# Redesigning a nanobody against a Streptomycetaceae ATPase domain protein

The target is a histidine kinase/HSP90-like ATPase domain-containing protein from Streptomycetaceae.

Target sequence: MNTCKSGPGFESFAVLTRSGPEPSEPAERFRALTLFAETPGTVRAAREMTRAALEDWGLPHLAEDARLVVSELVGNVIHHAVPDDFRTRPGAARRIDLALRCWPRRLFIEVTDEDSSPPVLPVGEGFSAELPENTAEALLPDSGRGLMIVQRLTDALWWVPGLAGGKTVICRFDLDRDGVLS

Starting nanobody, numbered sequentially along the chain: DVQLVESGGGLVNPGGSLRLSCAASGRNFGDRSYGWFRQAPGKEREFVVAILPDGLTADAVSLEGRFTISRDNAKNTVYLQINSLRPEDTAVYYCASMESNWLLFVYDPEDYEYWGQGTLVTVSS

All structures and binding changes described here are computed predictions, not laboratory measurements.

Candidate 1. What does changing the binder's Leu56 to Arg and Trp102 to Asp do to binding? Result: predicted binding improves. In CDR2, Leu56 rests against target Pro161 and Leu163, while Arg keeps only Leu163. In CDR3, Trp102 lies against target Thr17, Glu22, Pro23 and Trp103, while Asp finds no lasting partner. The binder also shifts, and its Leu104 loses touch with target Glu110. These losses do not explain the gain, and neither replacement can be credited alone. Both go forward in the current lead.

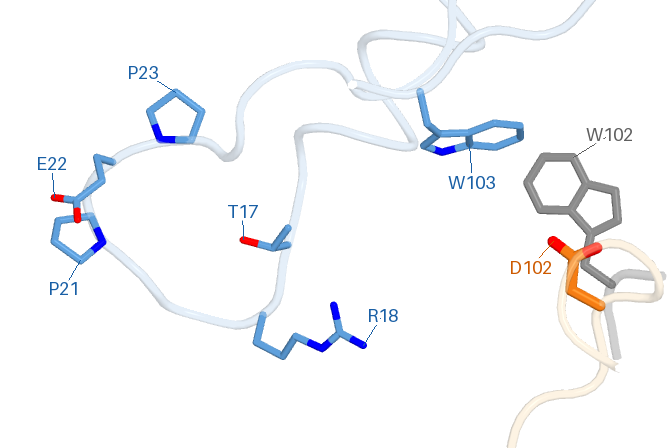
Binder Trp102 to Asp near target Glu22, Pro23 and Trp103, with the old side chain gray, the new one orange and target residues blue. These views use one predicted model apiece and draw its polar contacts as dashes; the discussion ignores those that don't recur across predictions.

Candidate 2. Suppose the binder takes Thr57 to Ile, Leu104 to Tyr, Tyr107 to Arg and Asp111 to Gly. Is binding predicted to drop? Result: yes, steeply. Ile57 grazes the target much as Thr does, and Gly111 gives up a faint contact with target Arg106. In a shifted pose, Tyr104 gains hydrogen bonds to target Arg101 and Glu110 but loses leucine's contact with Ile170. Arg107 still meets target Ala156 and Trp158, but brings a positive charge near Arg172. Repulsion there may contribute, and the current lead stays.

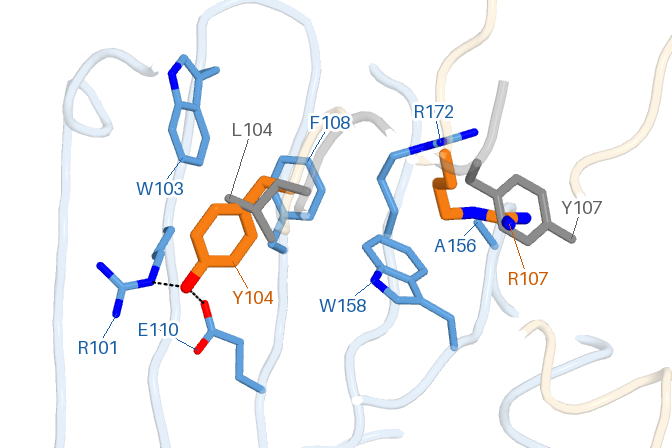
Binder Leu104 to Tyr and Tyr107 to Arg, with target Arg101, Glu110, Trp158 and Arg172.

Candidate 3. Up, down or flat: where does binding go with the binder's Thr57 to Ser, Leu104 to Tyr, Tyr107 to His and Asp108 to Phe? Result: far down in the prediction. The pose moves, with Ser57 still at the margin. Tyr104 again hydrogen bonds to target Arg101 and Glu110, and His107 to target Arg172. However, Asp108's salt bridges with target Arg106 and Arg172 give way to simple packing by Phe. The lost charge pairing may outweigh the new bonds, and nothing is kept.

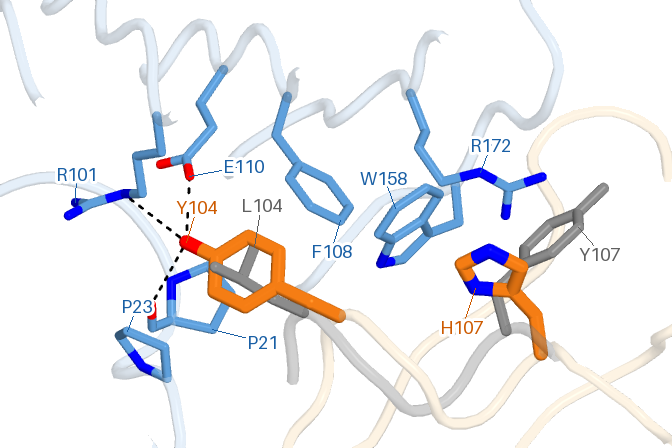
Binder Leu104 to Tyr and Tyr107 to His, with target Arg101, Phe108, Glu110 and Arg172.

Candidate 4. Is it true that changing the binder's Asn101 to Gln would impair recognition? Result: no, predicted recognition stays about level. Neither amide has a steady partner on the target, so the extra length probably has little to act on. The current lead keeps Asn.

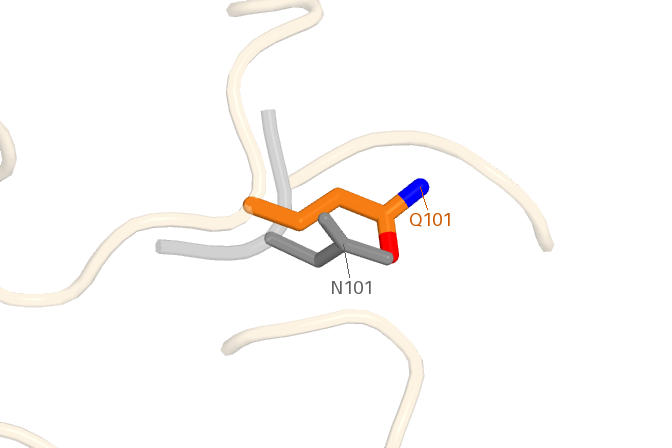
Binder Asn101 to Gln, with no target residue close enough to draw.

Candidate 5. How does the binder's Leu104 to Val affect binding? Result: it greatly weakens predicted binding. Leucine reaches target Trp103, Phe108 and Ile170, a hydrophobic patch on the strands. Valine, one carbon shorter and branched nearer the backbone, reaches only Phe108. This lone replacement suggests that the patch needs reach as well as a nonpolar side chain. Leu104 stays.

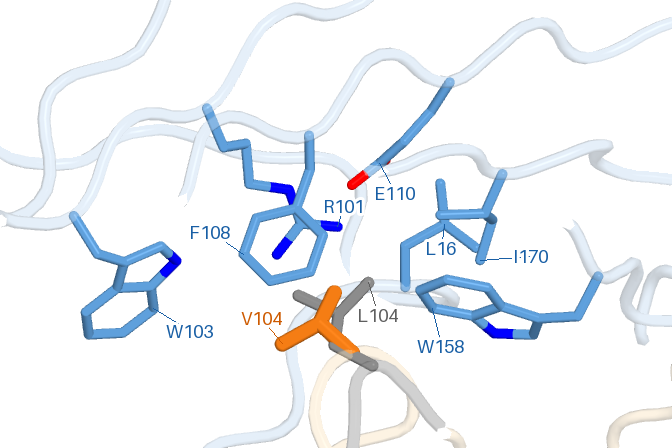
Binder Leu104 to Val, with target Trp103, Phe108 and Ile170.

Candidate 6. Assume the binder's Thr57 to Trp is introduced. Is binding predicted to fall? Result: no, it is predicted to rise. Thr only brushes target Trp159, Val160 and Pro161, whereas the broad indole settles against Trp159 and Pro161. Aromatic and proline rings often pair well, which plausibly accounts for the gain. Elsewhere, binder Asp102 picks up contact with target Pro23 and hydrogen bonds to Ser24. This becomes the current lead.

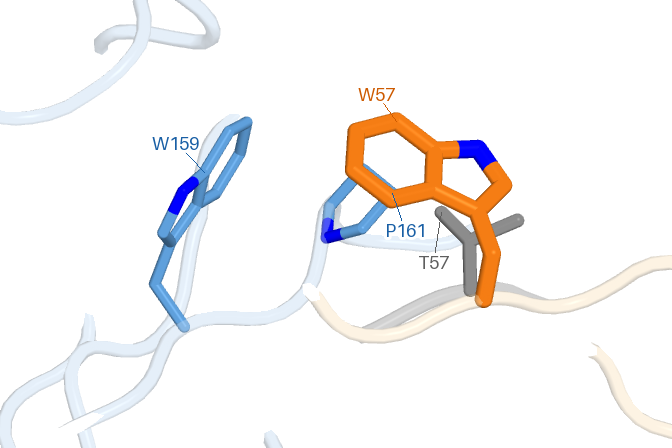
Binder Thr57 to Trp, with target Trp159 and Pro161.

Candidate 7. Does binding go up, go down or stay flat with the binder's Leu104 to Val and Asp108 to Glu? Result: modelled binding goes sharply down. In the current lead, Leu104 nestles among target Pro23, Trp103, Phe108 and Ile170, and Asp108 pairs with target Arg106 and Arg172. The candidate cannot be placed reliably, so its contacts are unknown. Val104 is costly by itself in candidate 5, leaving the effect of Glu unresolved. Neither is kept.

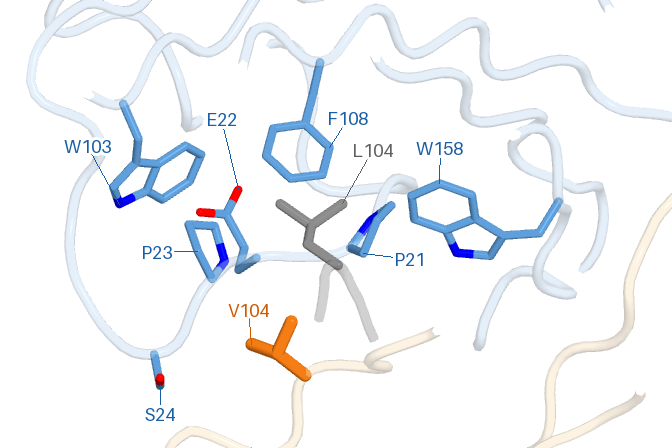
Binder Leu104 to Val, laid onto the earlier design's pose, with target Pro23, Trp103 and Phe108.

Candidate 8. The binder's Asp108 to Ala and Asp111 to Pro would impair recognition: true or false? Result: true, and the predicted loss is large. Both aspartates form salt bridges with target Arg106, and Asp108 also with target Arg172. Ala and Pro carry no charge, and Pro constrains the backbone. Either effect could matter, but no trustworthy pose emerges to tell them apart. The current lead stands.

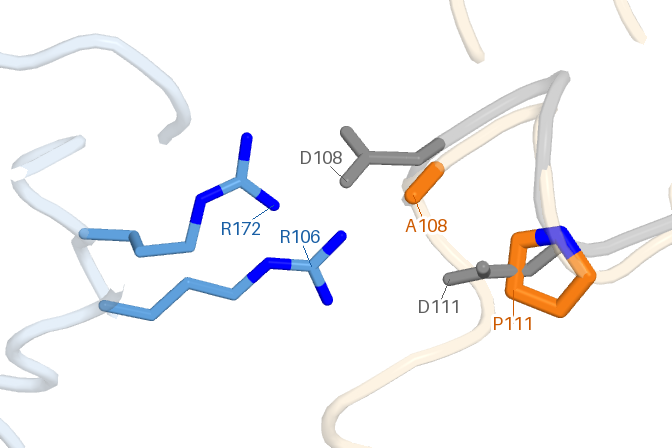
Binder Asp108 to Ala and Asp111 to Pro, laid onto the earlier design's pose, with target Arg106 and Arg172.

Candidate 9. What does the binder's Asn101 to Gln do now that Trp57 is present? Result: it leaves predicted binding essentially unchanged. Asn skims target Ser24, while the longer Gln hydrogen bonds to target Arg18. That bond may simply substitute for one to water, and the replacement is not adopted.

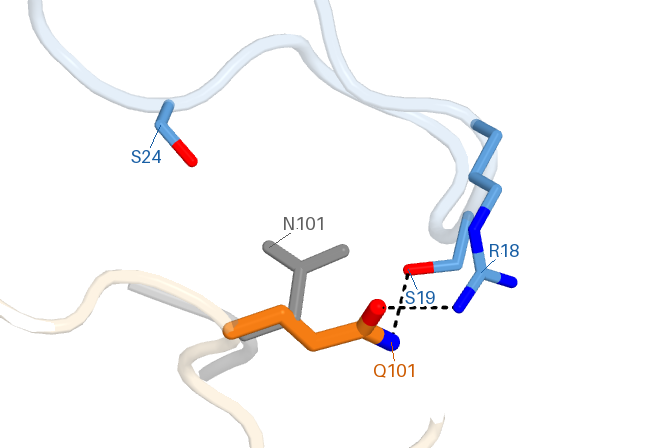
Binder Asn101 to Gln, with target Arg18, Ser19 and Ser24.

Candidate 10. Suppose the binder takes Asp59 to Leu, Asn101 to Pro, Phe105 to Leu and Asp108 to Asn. Is binding predicted to drop? Result: yes, it is. Leu59 preserves the packing and backbone hydrogen bond with target Trp159, and Pro101 meets target Ser19. Leu105 holds target Trp103 but loses Phe108, while neutral Asn108 cannot form the arginine salt bridges. Binder Asp102 also lets go of target Pro23 and Ser24. Several losses could share the blame, and the current lead remains.

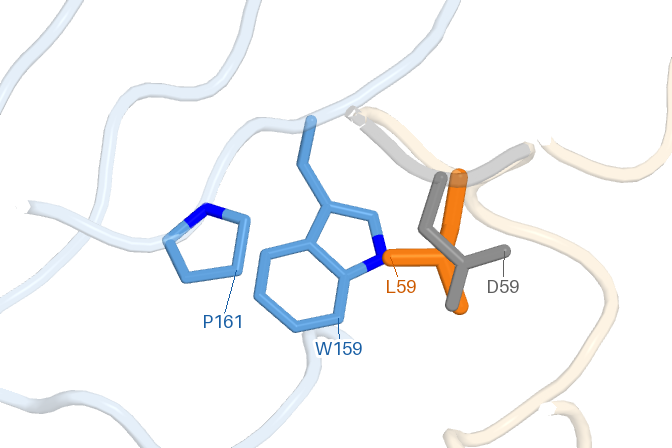
Binder Asp59 to Leu, with target Trp159 and Pro161.

Candidate 11. Up, down or flat: how does binding respond to the binder's Leu103 to Pro? Result: roughly flat, as modelled. Leucine's contacts with target Pro21 and Val160 disappear, but the backbone hydrogen bond to target Trp158 survives. As the pose adjusts, binder Arg56 gains target Val160 and binder Leu104 gains target Glu110, while binder Asp102 leaves target Pro23 and Ser24. The changes may cancel out, and the current lead is unchanged.

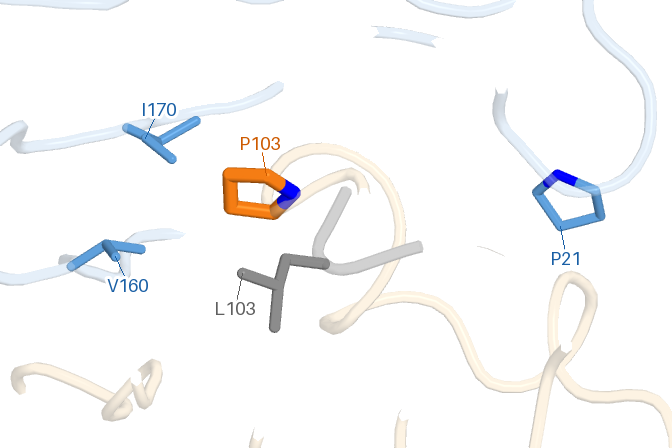
Binder Leu103 to Pro, with target Pro21, Val160 and Ile170.

Candidate 12. Is it true that the binder's Leu104 to Asp would impair recognition? Result: yes, predicted recognition suffers badly. Asp forms a salt bridge with target Arg101, but of leucine's partners it retains only Phe108, and it sits near the target's negative Glu110. Binder Asp102 loses its contacts too. One salt bridge apparently cannot repay the lost hydrophobic packing and likely repulsion, so Leu104 stays.

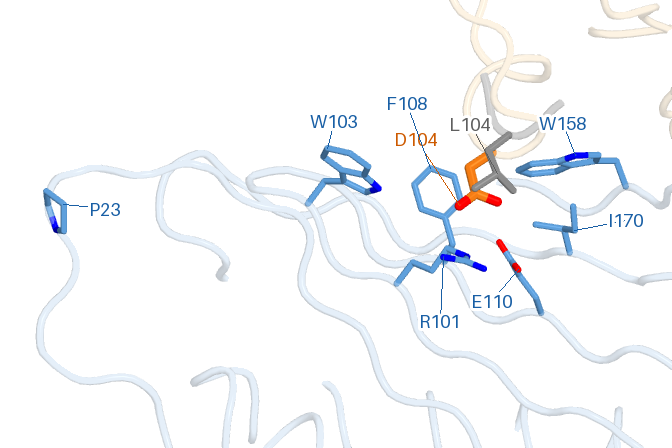
Binder Leu104 to Asp, with target Arg101, Trp103, Phe108, Glu110 and Ile170.

Candidate 13. What do the binder's Tyr107 to Phe and Asp108 to Asn do together? Result: they weaken predicted binding. Phe107 lies against target Ala156 and Trp158 just as Tyr does. Asn108 resembles Asp in shape, but its links to target Arg106 and Arg172 fade from salt bridges to glancing contacts. The missing charge is the likelier cause, though it is not tested alone. Neither replacement goes forward.

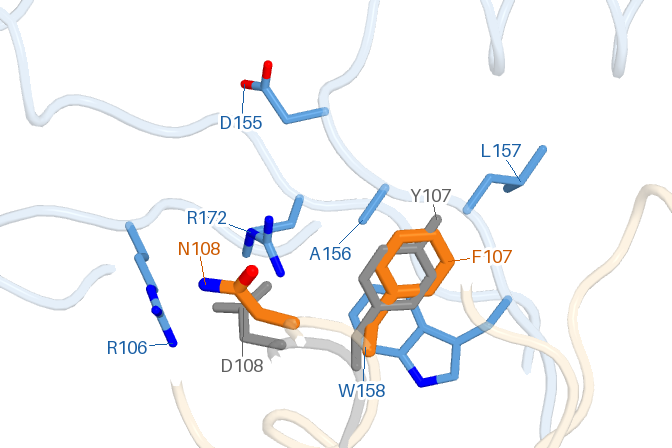
Binder Tyr107 to Phe and Asp108 to Asn, with target Arg106, Ala156, Trp158 and Arg172.

Candidate 14. Assume the binder takes Trp57 to Thr, Ser100 to Asn, Leu103 to Pro and Tyr107 to Thr. Is binding predicted to fall? Result: no, it is predicted to rise. Thr107 keeps contact with target Ala156 and Trp158 and adds a hydrogen bond to Arg172. Pro103 retains the backbone bond to target Trp158, Thr57 returns to a light touch, and position 100 has no steady contact either way. The pose shifts, bringing binder Arg56, Leu104 and Asp108 against target Val160, Glu110 and Arg172 respectively, while binder Asp102 disengages. A small polar residue at 107 may suit this spot, but the gain belongs to the combination. All four enter the current lead.

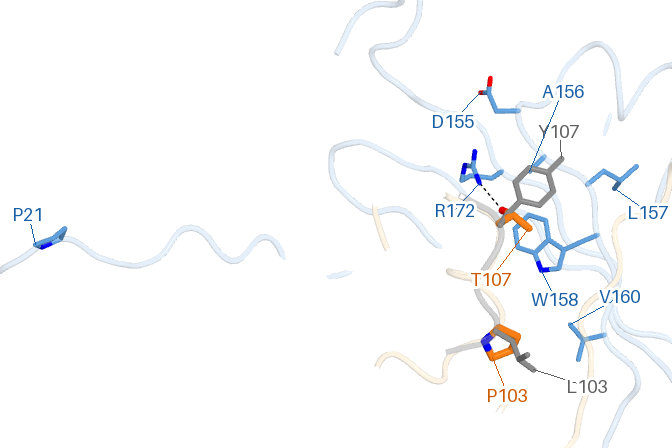
Binder Tyr107 to Thr and Leu103 to Pro, with target Ala156, Trp158, Val160 and Arg172.

Candidate 15. Does the binder's Asp111 to Asn send binding up or down, or leave it flat? Result: predicted binding is about flat. The salt bridge with target Arg106 goes, and Asn merely brushes target Pro21. Binder Phe105 also loses target Arg106. In possible compensation, binder Glu110 pairs with target Arg105, binder Pro103 meets target Val160, and binder Thr107 gains a backbone hydrogen bond to target Arg172. Binder Asp108 also escapes the like charge of target Asp174. The current lead keeps Asp111.

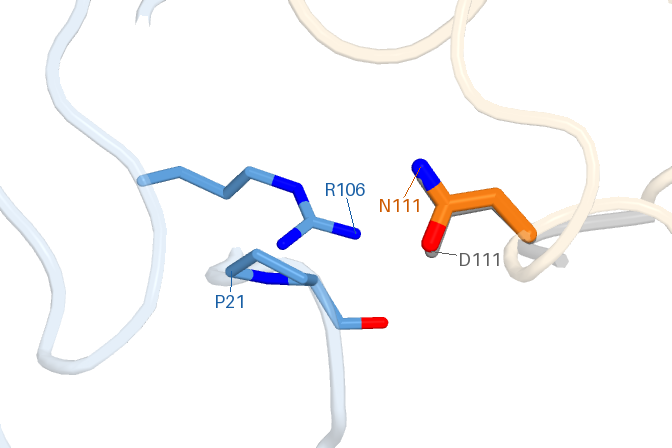
Binder Asp111 to Asn, with target Pro21 and Arg106.

The best design is candidate 14, predicted to bind far better than the start, with a confidently modelled interface. It carries Leu56 to Arg, Ser100 to Asn, Trp102 to Asp, Leu103 to Pro and Tyr107 to Thr.

Final sequence: DVQLVESGGGLVNPGGSLRLSCAASGRNFGDRSYGWFRQAPGKEREFVVAILPDGRTADAVSLEGRFTISRDNAKNTVYLQINSLRPEDTAVYYCASMENNDPLFVTDPEDYEYWGQGTLVTVSS

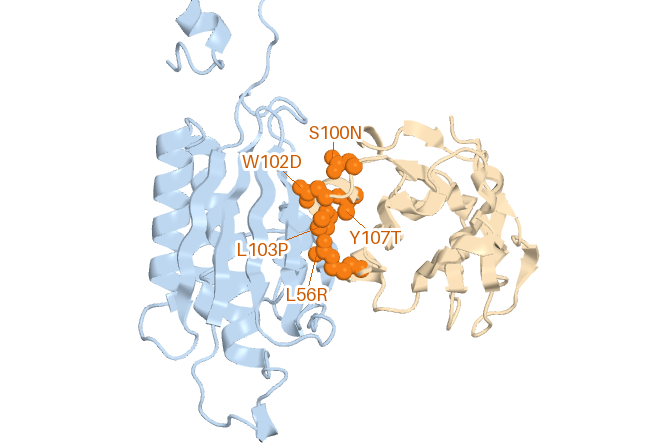
The final complex, with the target pale blue, the binder pale orange and side chains that differ from the start as orange spheres.

What does this target want from a binder? The predictions most clearly favor leucine at binder position 104, spanning target Trp103, Phe108 and Ile170, with binder Phe105 alongside. They also favor Asp108 facing target Arg106 and Arg172: every candidate that replaces it fares worse, though always with other replacements present. The charge on binder Asp111 appears dispensable.

Along the target strand from Leu157 to Trp159, binder positions 59, 61 and 103 supply backbone hydrogen bonds, with either Leu or Pro accepted at 103. Trp57 helps in one setting but is not essential, and Thr107 is favored as part of a combination. The predictions argue against a shorter or acidic residue at 104 and, less conclusively, against Tyr there, Arg at 107 or a neutral residue at 108.